The target is a molybdopterin-binding protein from Coriobacteriia, or possibly one domain of it.

Target sequence: MIPPVQGAAGQVLHLKGTAYDFGHRIAAIQFSLDEGEHWTTRPTEGTSDYQNVVWTLDFTPPRAGTYRMHVRSVNERGEASPQPALVEFDIR

Starting nanobody, numbered sequentially along the chain: QVQLVETGGGLVQAGGSLRLSCAASGNLSGVLYMGWFRQAPGKQRELVAAIFSDGVEVYADSVKGRFTISRDNTKGSVYLQMNSLKPEDTAVYYCAAGFRRGSFSDYTYWGRGTQVTVSS

The predicted pose of the binder on its target:
Amino acid sequence: MIPPVQGAAGQVLHLKGTAYDFGHRIAAIQFSLDEGEHWTTRPTEGTSDYQNVVWTLDFTPPRAGTYRMHVRSVNERGEASPQPALVEFDIR
Amino acid sequence: QVQLVETGGGLVQAGGSLRLSCAASGNLSGVLYMGWFRQAPGKQRELVAAIFSDGVEVYADSVKGRFTISRDNTKGSVYLQMNSLKPEDTAVYYCAAGFRRGSFSDYTYWGRGTQVTVSS
Repeated sequence: MIPPVQGAAGQVLHLKGTAYDFGHRIAAIQFSLDEGEHWTTRPTEGTSDYQNVVWTLDFTPPRAGTYRMHVRSVNERGEASPQPALVEFDIR
Repeated sequence: QVQLVETGGGLVQAGGSLRLSCAASGNLSGVLYMGWFRQAPGKQRELVAAIFSDGVEVYADSVKGRFTISRDNTKGSVYLQMNSLKPEDTAVYYCAAGFRRGSFSDYTYWGRGTQVTVSS
């Protein structure tokens, strides 16, 4: 189990990670803070069929609490990755 | 419960332009994206352009700078302006609308498609 990222309300968090899609280029990365109800979308630059996409996100939590962020990829076939990654933040 | 109808396809000379329209009917509440896909003979269907629910537009690399997607939220319509067309753009173009099915799974409604043929 990976421990949650620590931070403070009003303080920017500089988040990063990777996404991989075997055989198809990744066209966008999506982030959700509400269990997949709403997604924020970030298009990616052009890539080959085999790529690791390093994604970054600057996020400033507005309030203290525990945040759960899901991250998924959308490839050139329009397919969203089926098991989003989970990043948790504990914000004081 | 969502119907999508494409119009605007046809035959055009290389370098020309076409504008595709997609009329949507039914309940579009909760739509995650609307967009365009294309399929050429013998190839897999590929994303061309989409507008996601957060308003962000995503394009295939092969069409960036030449194609522009737009949406009229009041009519539930989505459009694809295709400029500087190349023979390689020849395909059936499908309108698509994606909806949430489960926590992290989506369901896509597809139109019947409209043929775009670009001659040299």

All structures and binding effects here are computed rather than measured, and may be mistaken.

The first candidate carries F52I in CDR2, where the phenylalanine packs against target Q30 and T41. It is a far poorer predicted binder than the starting design, which remains the reference. No reliable pose emerges, perhaps because a branched aliphatic side chain cannot cover these strand residues as a flat ring does.

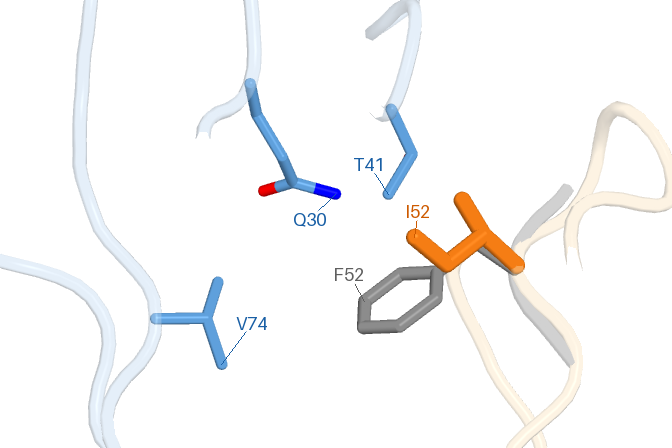
F52I overlaid on the reference pose near target Q30, T41 and V74, with the old side chain gray, the new one orange and target residues blue. Each close-up shows one of several predicted models, with close polar atoms joined by dashes; the discussion ignores those that don't recur across predictions.

S103R replaces a CDR3 serine that only grazes target E35 and G36. The candidate is a better predicted binder and becomes the reference. Arginine reaches target E35 to form a salt bridge, which apparently outweighs the nearby positive charge of target R68. Elsewhere, framework K64 gains a salt bridge with target E45.

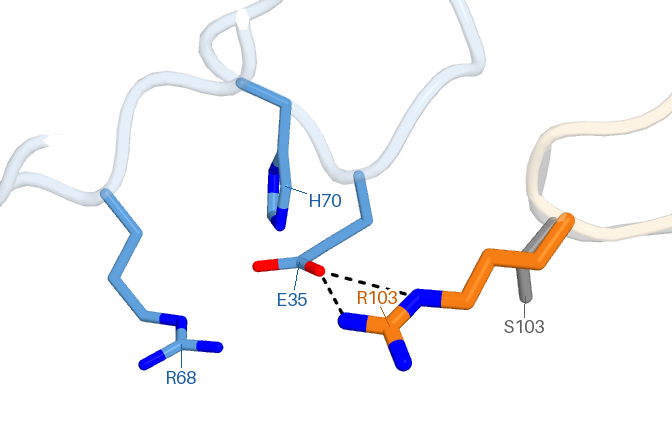
S103R with target E35, R68 and H70.

R103P/D106E alters two CDR3 residues that form salt bridges, with target E35 and R72 respectively. The result is a much poorer predicted binder with no dependable pose. Proline removes a charge and constrains the loop, while glutamate lengthens the acidic side chain, and their effects cannot be separated.

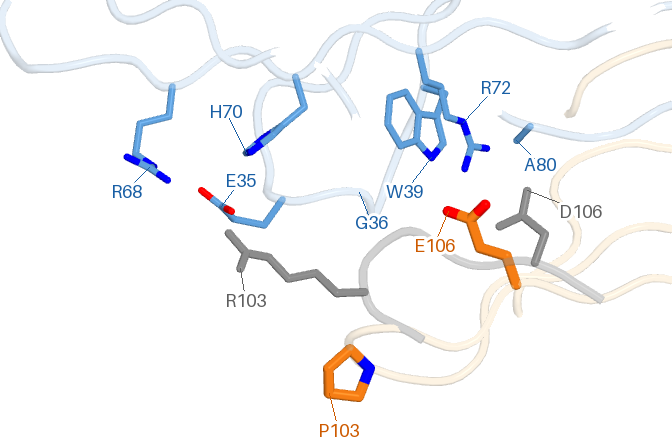
R103P/D106E overlaid on the reference pose near target E35, R68 and R72.

F52L puts leucine in place of the ring lying on target Q30 and T41. This candidate is a far poorer predicted binder, and its placement is uncertain. As with isoleucine, hydrophobicity alone seems insufficient here.

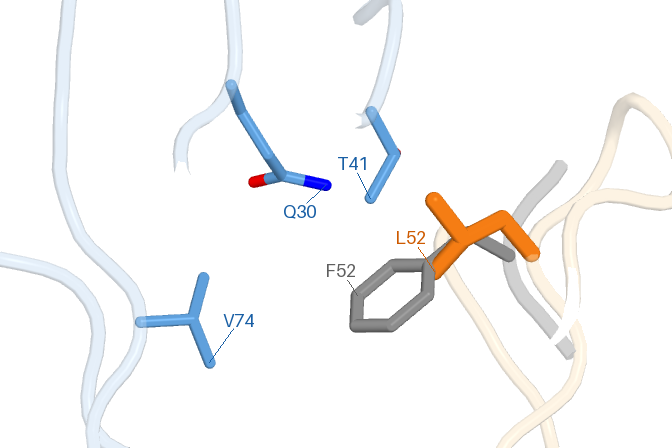
F52L overlaid on the reference pose near target Q30, T41 and V74.

In CDR3, R100L replaces an arginine that hydrogen-bonds to the backbone of target E35 and both packs and forms a salt bridge with target E37. The mutation yields a much poorer predicted binder without a credible pose. Leucine offers neither charge nor side-chain donors, which this acidic loop probably favors.

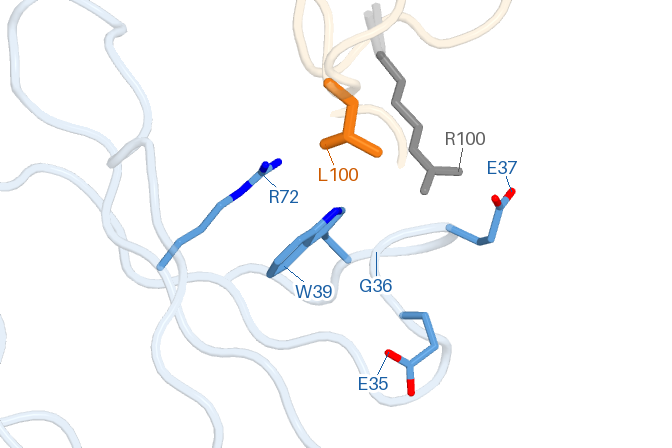
R100L with target E35, G36 and E37.

R103L exchanges the arginine paired with target E35 for leucine. A far poorer predicted binder results, with no settled pose. Because serine is tolerated here, the lost salt bridge is unlikely to be the whole cause, and a hydrophobic group may sit badly between target E35 and R68.

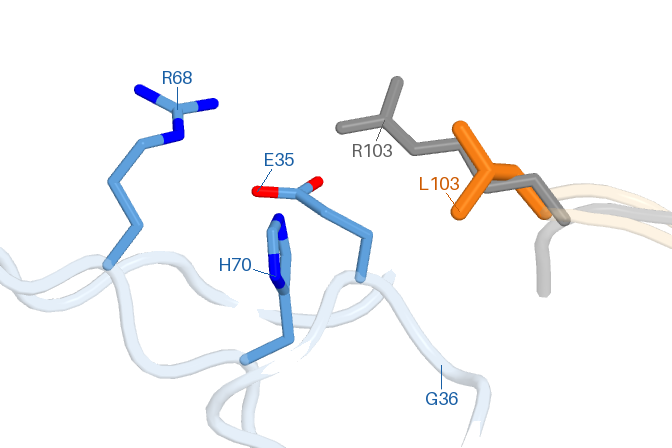
R103L overlaid on the reference pose near target E35, R68 and H70.

D54R reverses the charge of a CDR2 aspartate that packs on target T40 and T41 and hydrogen-bonds to both the backbone and side chain of T41. The candidate is a much poorer predicted binder and cannot be placed reliably. A long, positive side chain presumably cannot reproduce these short-range bonds.

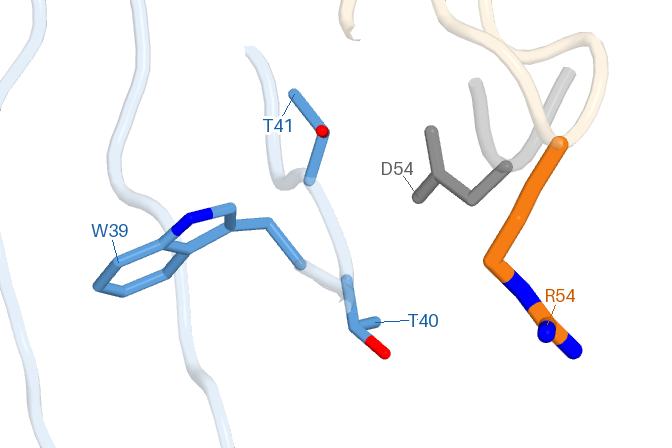
D54R with target W39, T40 and T41.

F52N introduces a small amide where the ring meets target Q30 and T41. It makes a far poorer predicted binder, again lacking a trustworthy pose. Any hydrogen bonding that asparagine could offer seems no substitute for aromatic packing.

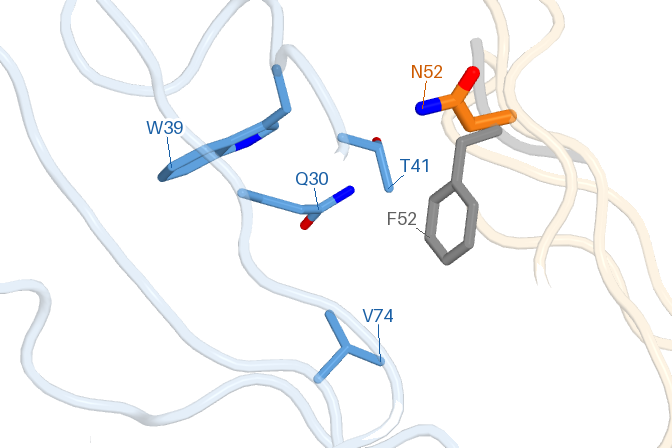
F52N overlaid on the reference pose near target Q30, T41 and V74.

D54L places leucine at the position that packs on target T40 and hydrogen-bonds to T41. The candidate is about as good a predicted binder as the reference, which is retained. However, it docks differently, with L54 against target A85, so the result does not show that leucine suits the original site.

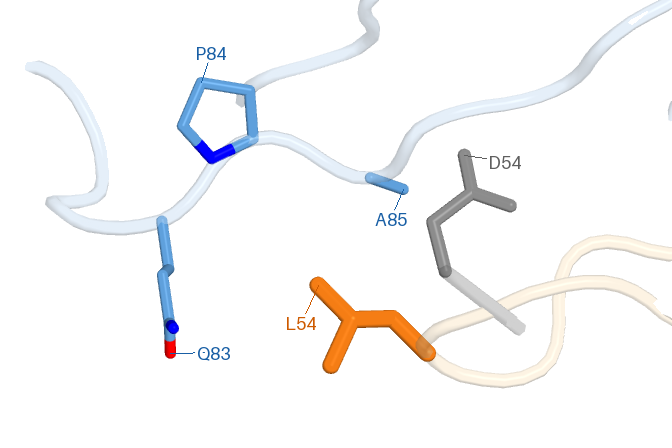
D54L near target Q83, P84 and A85, with the earlier binder overlaid on the new pose.

L32N/G98N changes a CDR1 leucine that brushes target E37, W39 and R72, and a CDR3 glycine with no steady target contact. Together they give a better predicted binder, which becomes the reference. N32 hydrogen-bonds to target Q30, while N98 only grazes target G78. Binder Y33 now packs on G78 and bonds to its backbone, although binder R100 loses its bond to the target E35 backbone. The added hydrogen bonds may explain the gain, but neither mutation is tested alone.

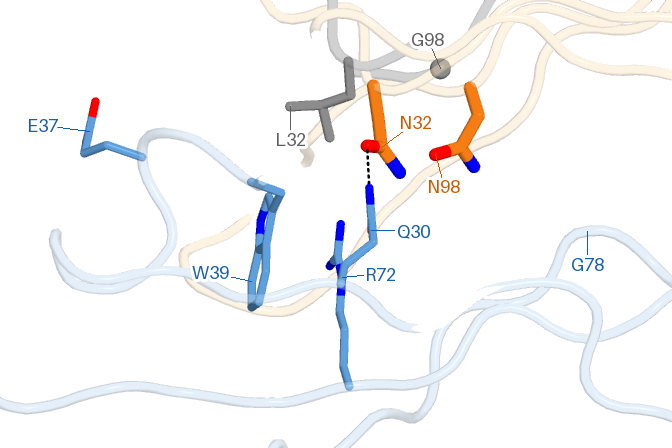
L32N/G98N with target Q30, R72 and G78.

V56Y enlarges a CDR2 valine that packs on target T41 and P43. The candidate is a much poorer predicted binder. Tyrosine keeps both contacts and adds target R42, and framework Q44 bonds to target R77, but binder V58 loses its packing on P43. The bulky ring may displace its neighbor from a surface better fitted by two small side chains.

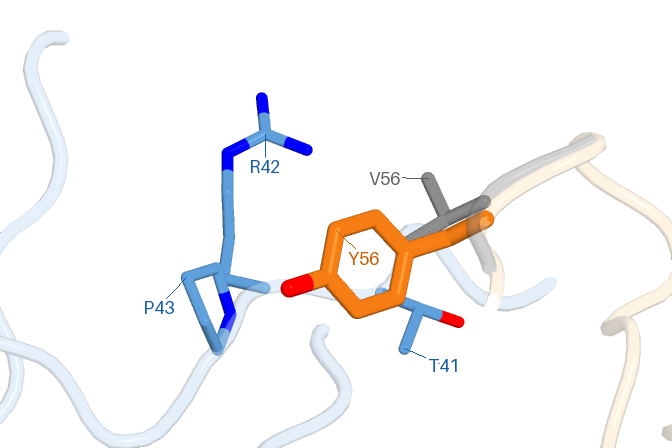
V56Y with target T41, R42 and P43.

N32E/R100Q/R103P alters the asparagine bonded to target Q30, an arginine now only lightly touching target G36 and E37, and the arginine paired with target E35. This combination is a far poorer predicted binder with no reliable pose. Removing two positive charges and adding a negative one plausibly disfavors the acidic target loop, though proline may also distort CDR3.

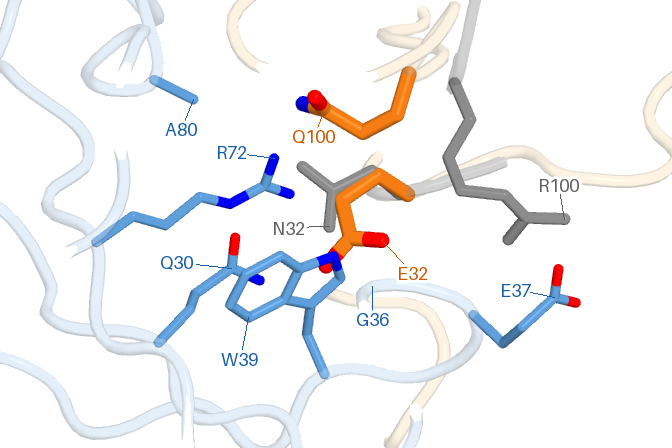
R100Q and N32E from this candidate, overlaid on the reference pose near target Q30, E37 and R72.

D54S shortens the aspartate that rests on target T40 and hydrogen-bonds to T41. The outcome is a much poorer predicted binder whose pose is unresolved. Serine is polar, but it may lack the reach and accepting geometry of the carboxylate.

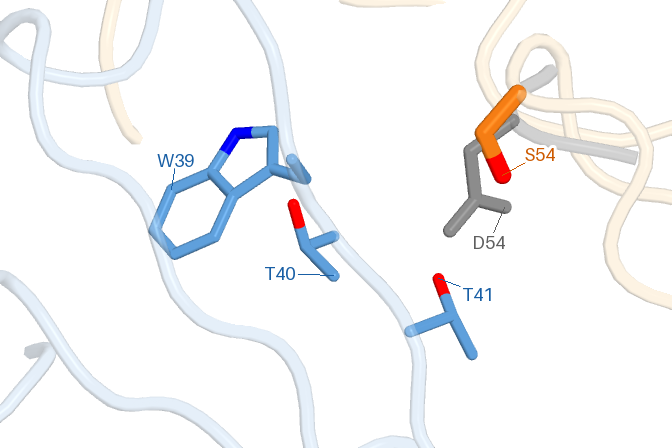
D54S with target W39, T40 and T41.

F52S removes the ring, which in the current reference covers target V74 as well as Q30 and T41. This too is a far poorer predicted binder without a dependable pose. The failure of aliphatic and polar replacements alike suggests that the site needs a broad aromatic face.

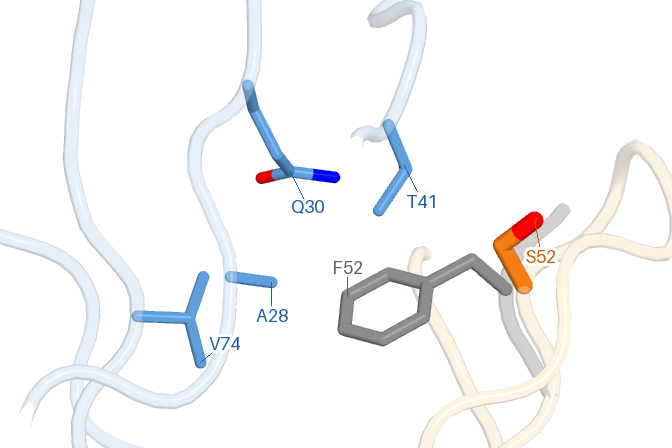
F52S overlaid on the reference pose near target Q30, T41 and V74.

D54Y/V58F/N98Y installs aromatic rings at the aspartate bonded to target T41, the CDR2 valine packed on target A27 and P43, and the asparagine grazing target G78. The candidate is a much poorer predicted binder. It docks differently, with Y54 on target A85, F58 on target L13 and L15, and Y98 on target P4. The original site may not accommodate the combined bulk.

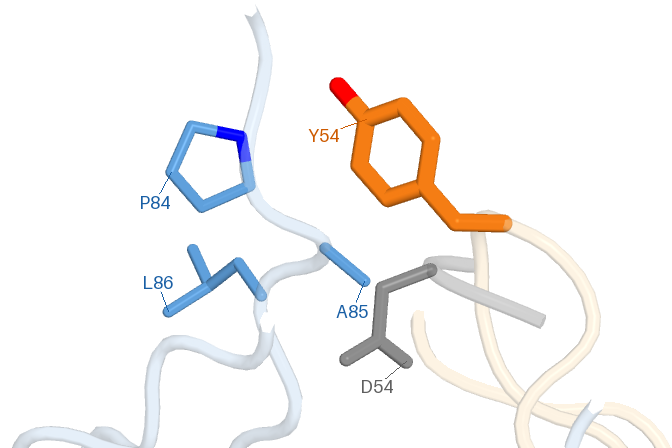
D54Y from this candidate near target P84, A85 and L86, with the earlier binder overlaid on the new pose.

V56T/F99L/D106N changes the valine on target T41 and P43, a CDR3 phenylalanine without steady target contact, and the aspartate paired with target R72. It is a better predicted binder and becomes the reference. T56 preserves the packing and adds a hydrogen bond to the target T41 backbone, L99 still has no steady contact, and N106 only brushes target R72 and A80. Binder R100 gains a bond to the target G36 backbone, while binder D54 loses its bond to the T41 side chain. Threonine, shaped like valine but bearing a hydroxyl, is a plausible contributor, although its effect is not isolated.

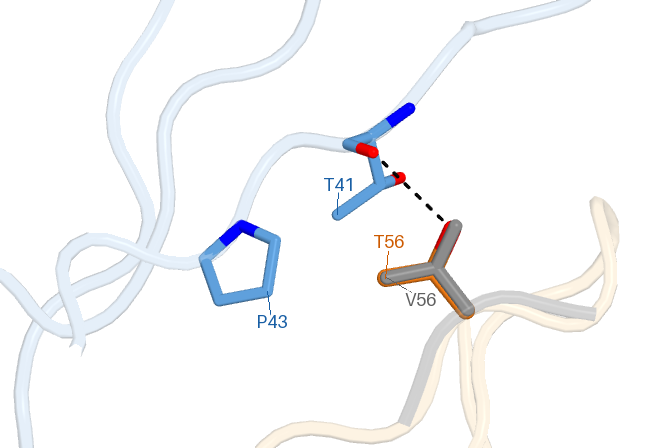
V56T from this candidate with target T41 and P43.

D54Q/F104S replaces the aspartate bonded to the target T41 backbone and a CDR3 phenylalanine that packs on target E35, G36, W39, H70 and P84. The pair produces a far poorer predicted binder with no credible pose. Serine would leave that broad patch uncovered, but position 54 is itself sensitive, so either mutation could be responsible.

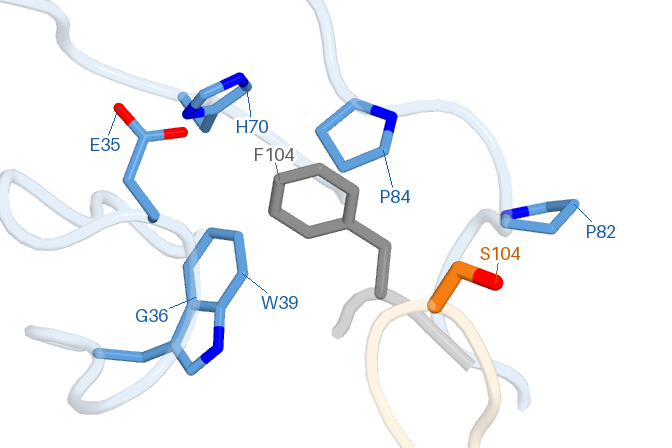
F104S from this candidate, overlaid on the reference pose near target W39, H70 and P84.

N32E acts alone on the asparagine, which now hydrogen-bonds to target Q30 and R72. The candidate is a much poorer predicted binder and has no settled pose. Although glutamate might be expected to pair with R72, it cannot donate a side-chain hydrogen bond as the amide can, and its charge may be unwelcome near target E37.

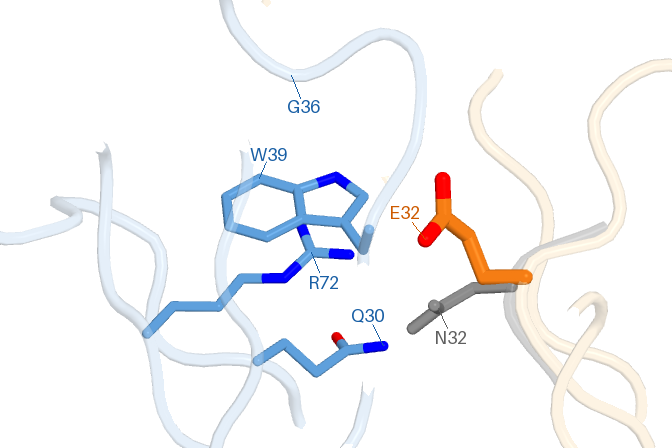
N32E overlaid on the reference pose near target Q30, W39 and R72.

The best design carries L32N/V56T/G98N/F99L/S103R/D106N. It is a far better predicted binder than the starting nanobody, and its interface is modelled with confidence.

Final sequence: QVQLVETGGGLVQAGGSLRLSCAASGNLSGVNYMGWFRQAPGKQRELVAAIFSDGTEVYADSVKGRFTISRDNTKGSVYLQMNSLKPEDTAVYYCAANLRRGRFSNYTYWGRGTQVTVSS

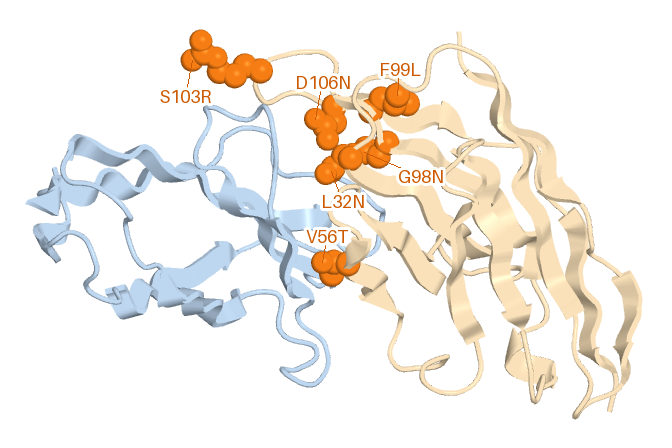
The final complex, with the target pale blue, the binder pale orange and side chains that differ from the start shown as orange spheres.

Against the target's strands, the predictions favor phenylalanine at binder position 52, covering Q30, T41 and V74, and aspartate at 54, bonded to the T41 backbone. They also favor small side chains at binder positions 56 and 58 around target P43, with threonine at 56 adding a backbone hydrogen bond. A neutral amide at binder position 32 suits target Q30 and R72.

The target's acidic loop favors arginines at binder positions 100 and 103, paired with E37 and E35, while binder F104 covers the adjacent patch around target W39, H70 and P84. Binder Y33, F37 and L47 hold the target loop from E76 to G78, and binder D61 and K64 pair with target R25 and E45, although none of these five is tested by mutation. The salt bridge from binder position 106 to target R72 appears dispensable, at least alongside the accompanying mutations.

The predictions argue against losing the ring at binder position 52, replacing the aspartate at 54, adding bulk at 56, placing an acid at 32, or putting leucine in place of the arginine at 100 or 103.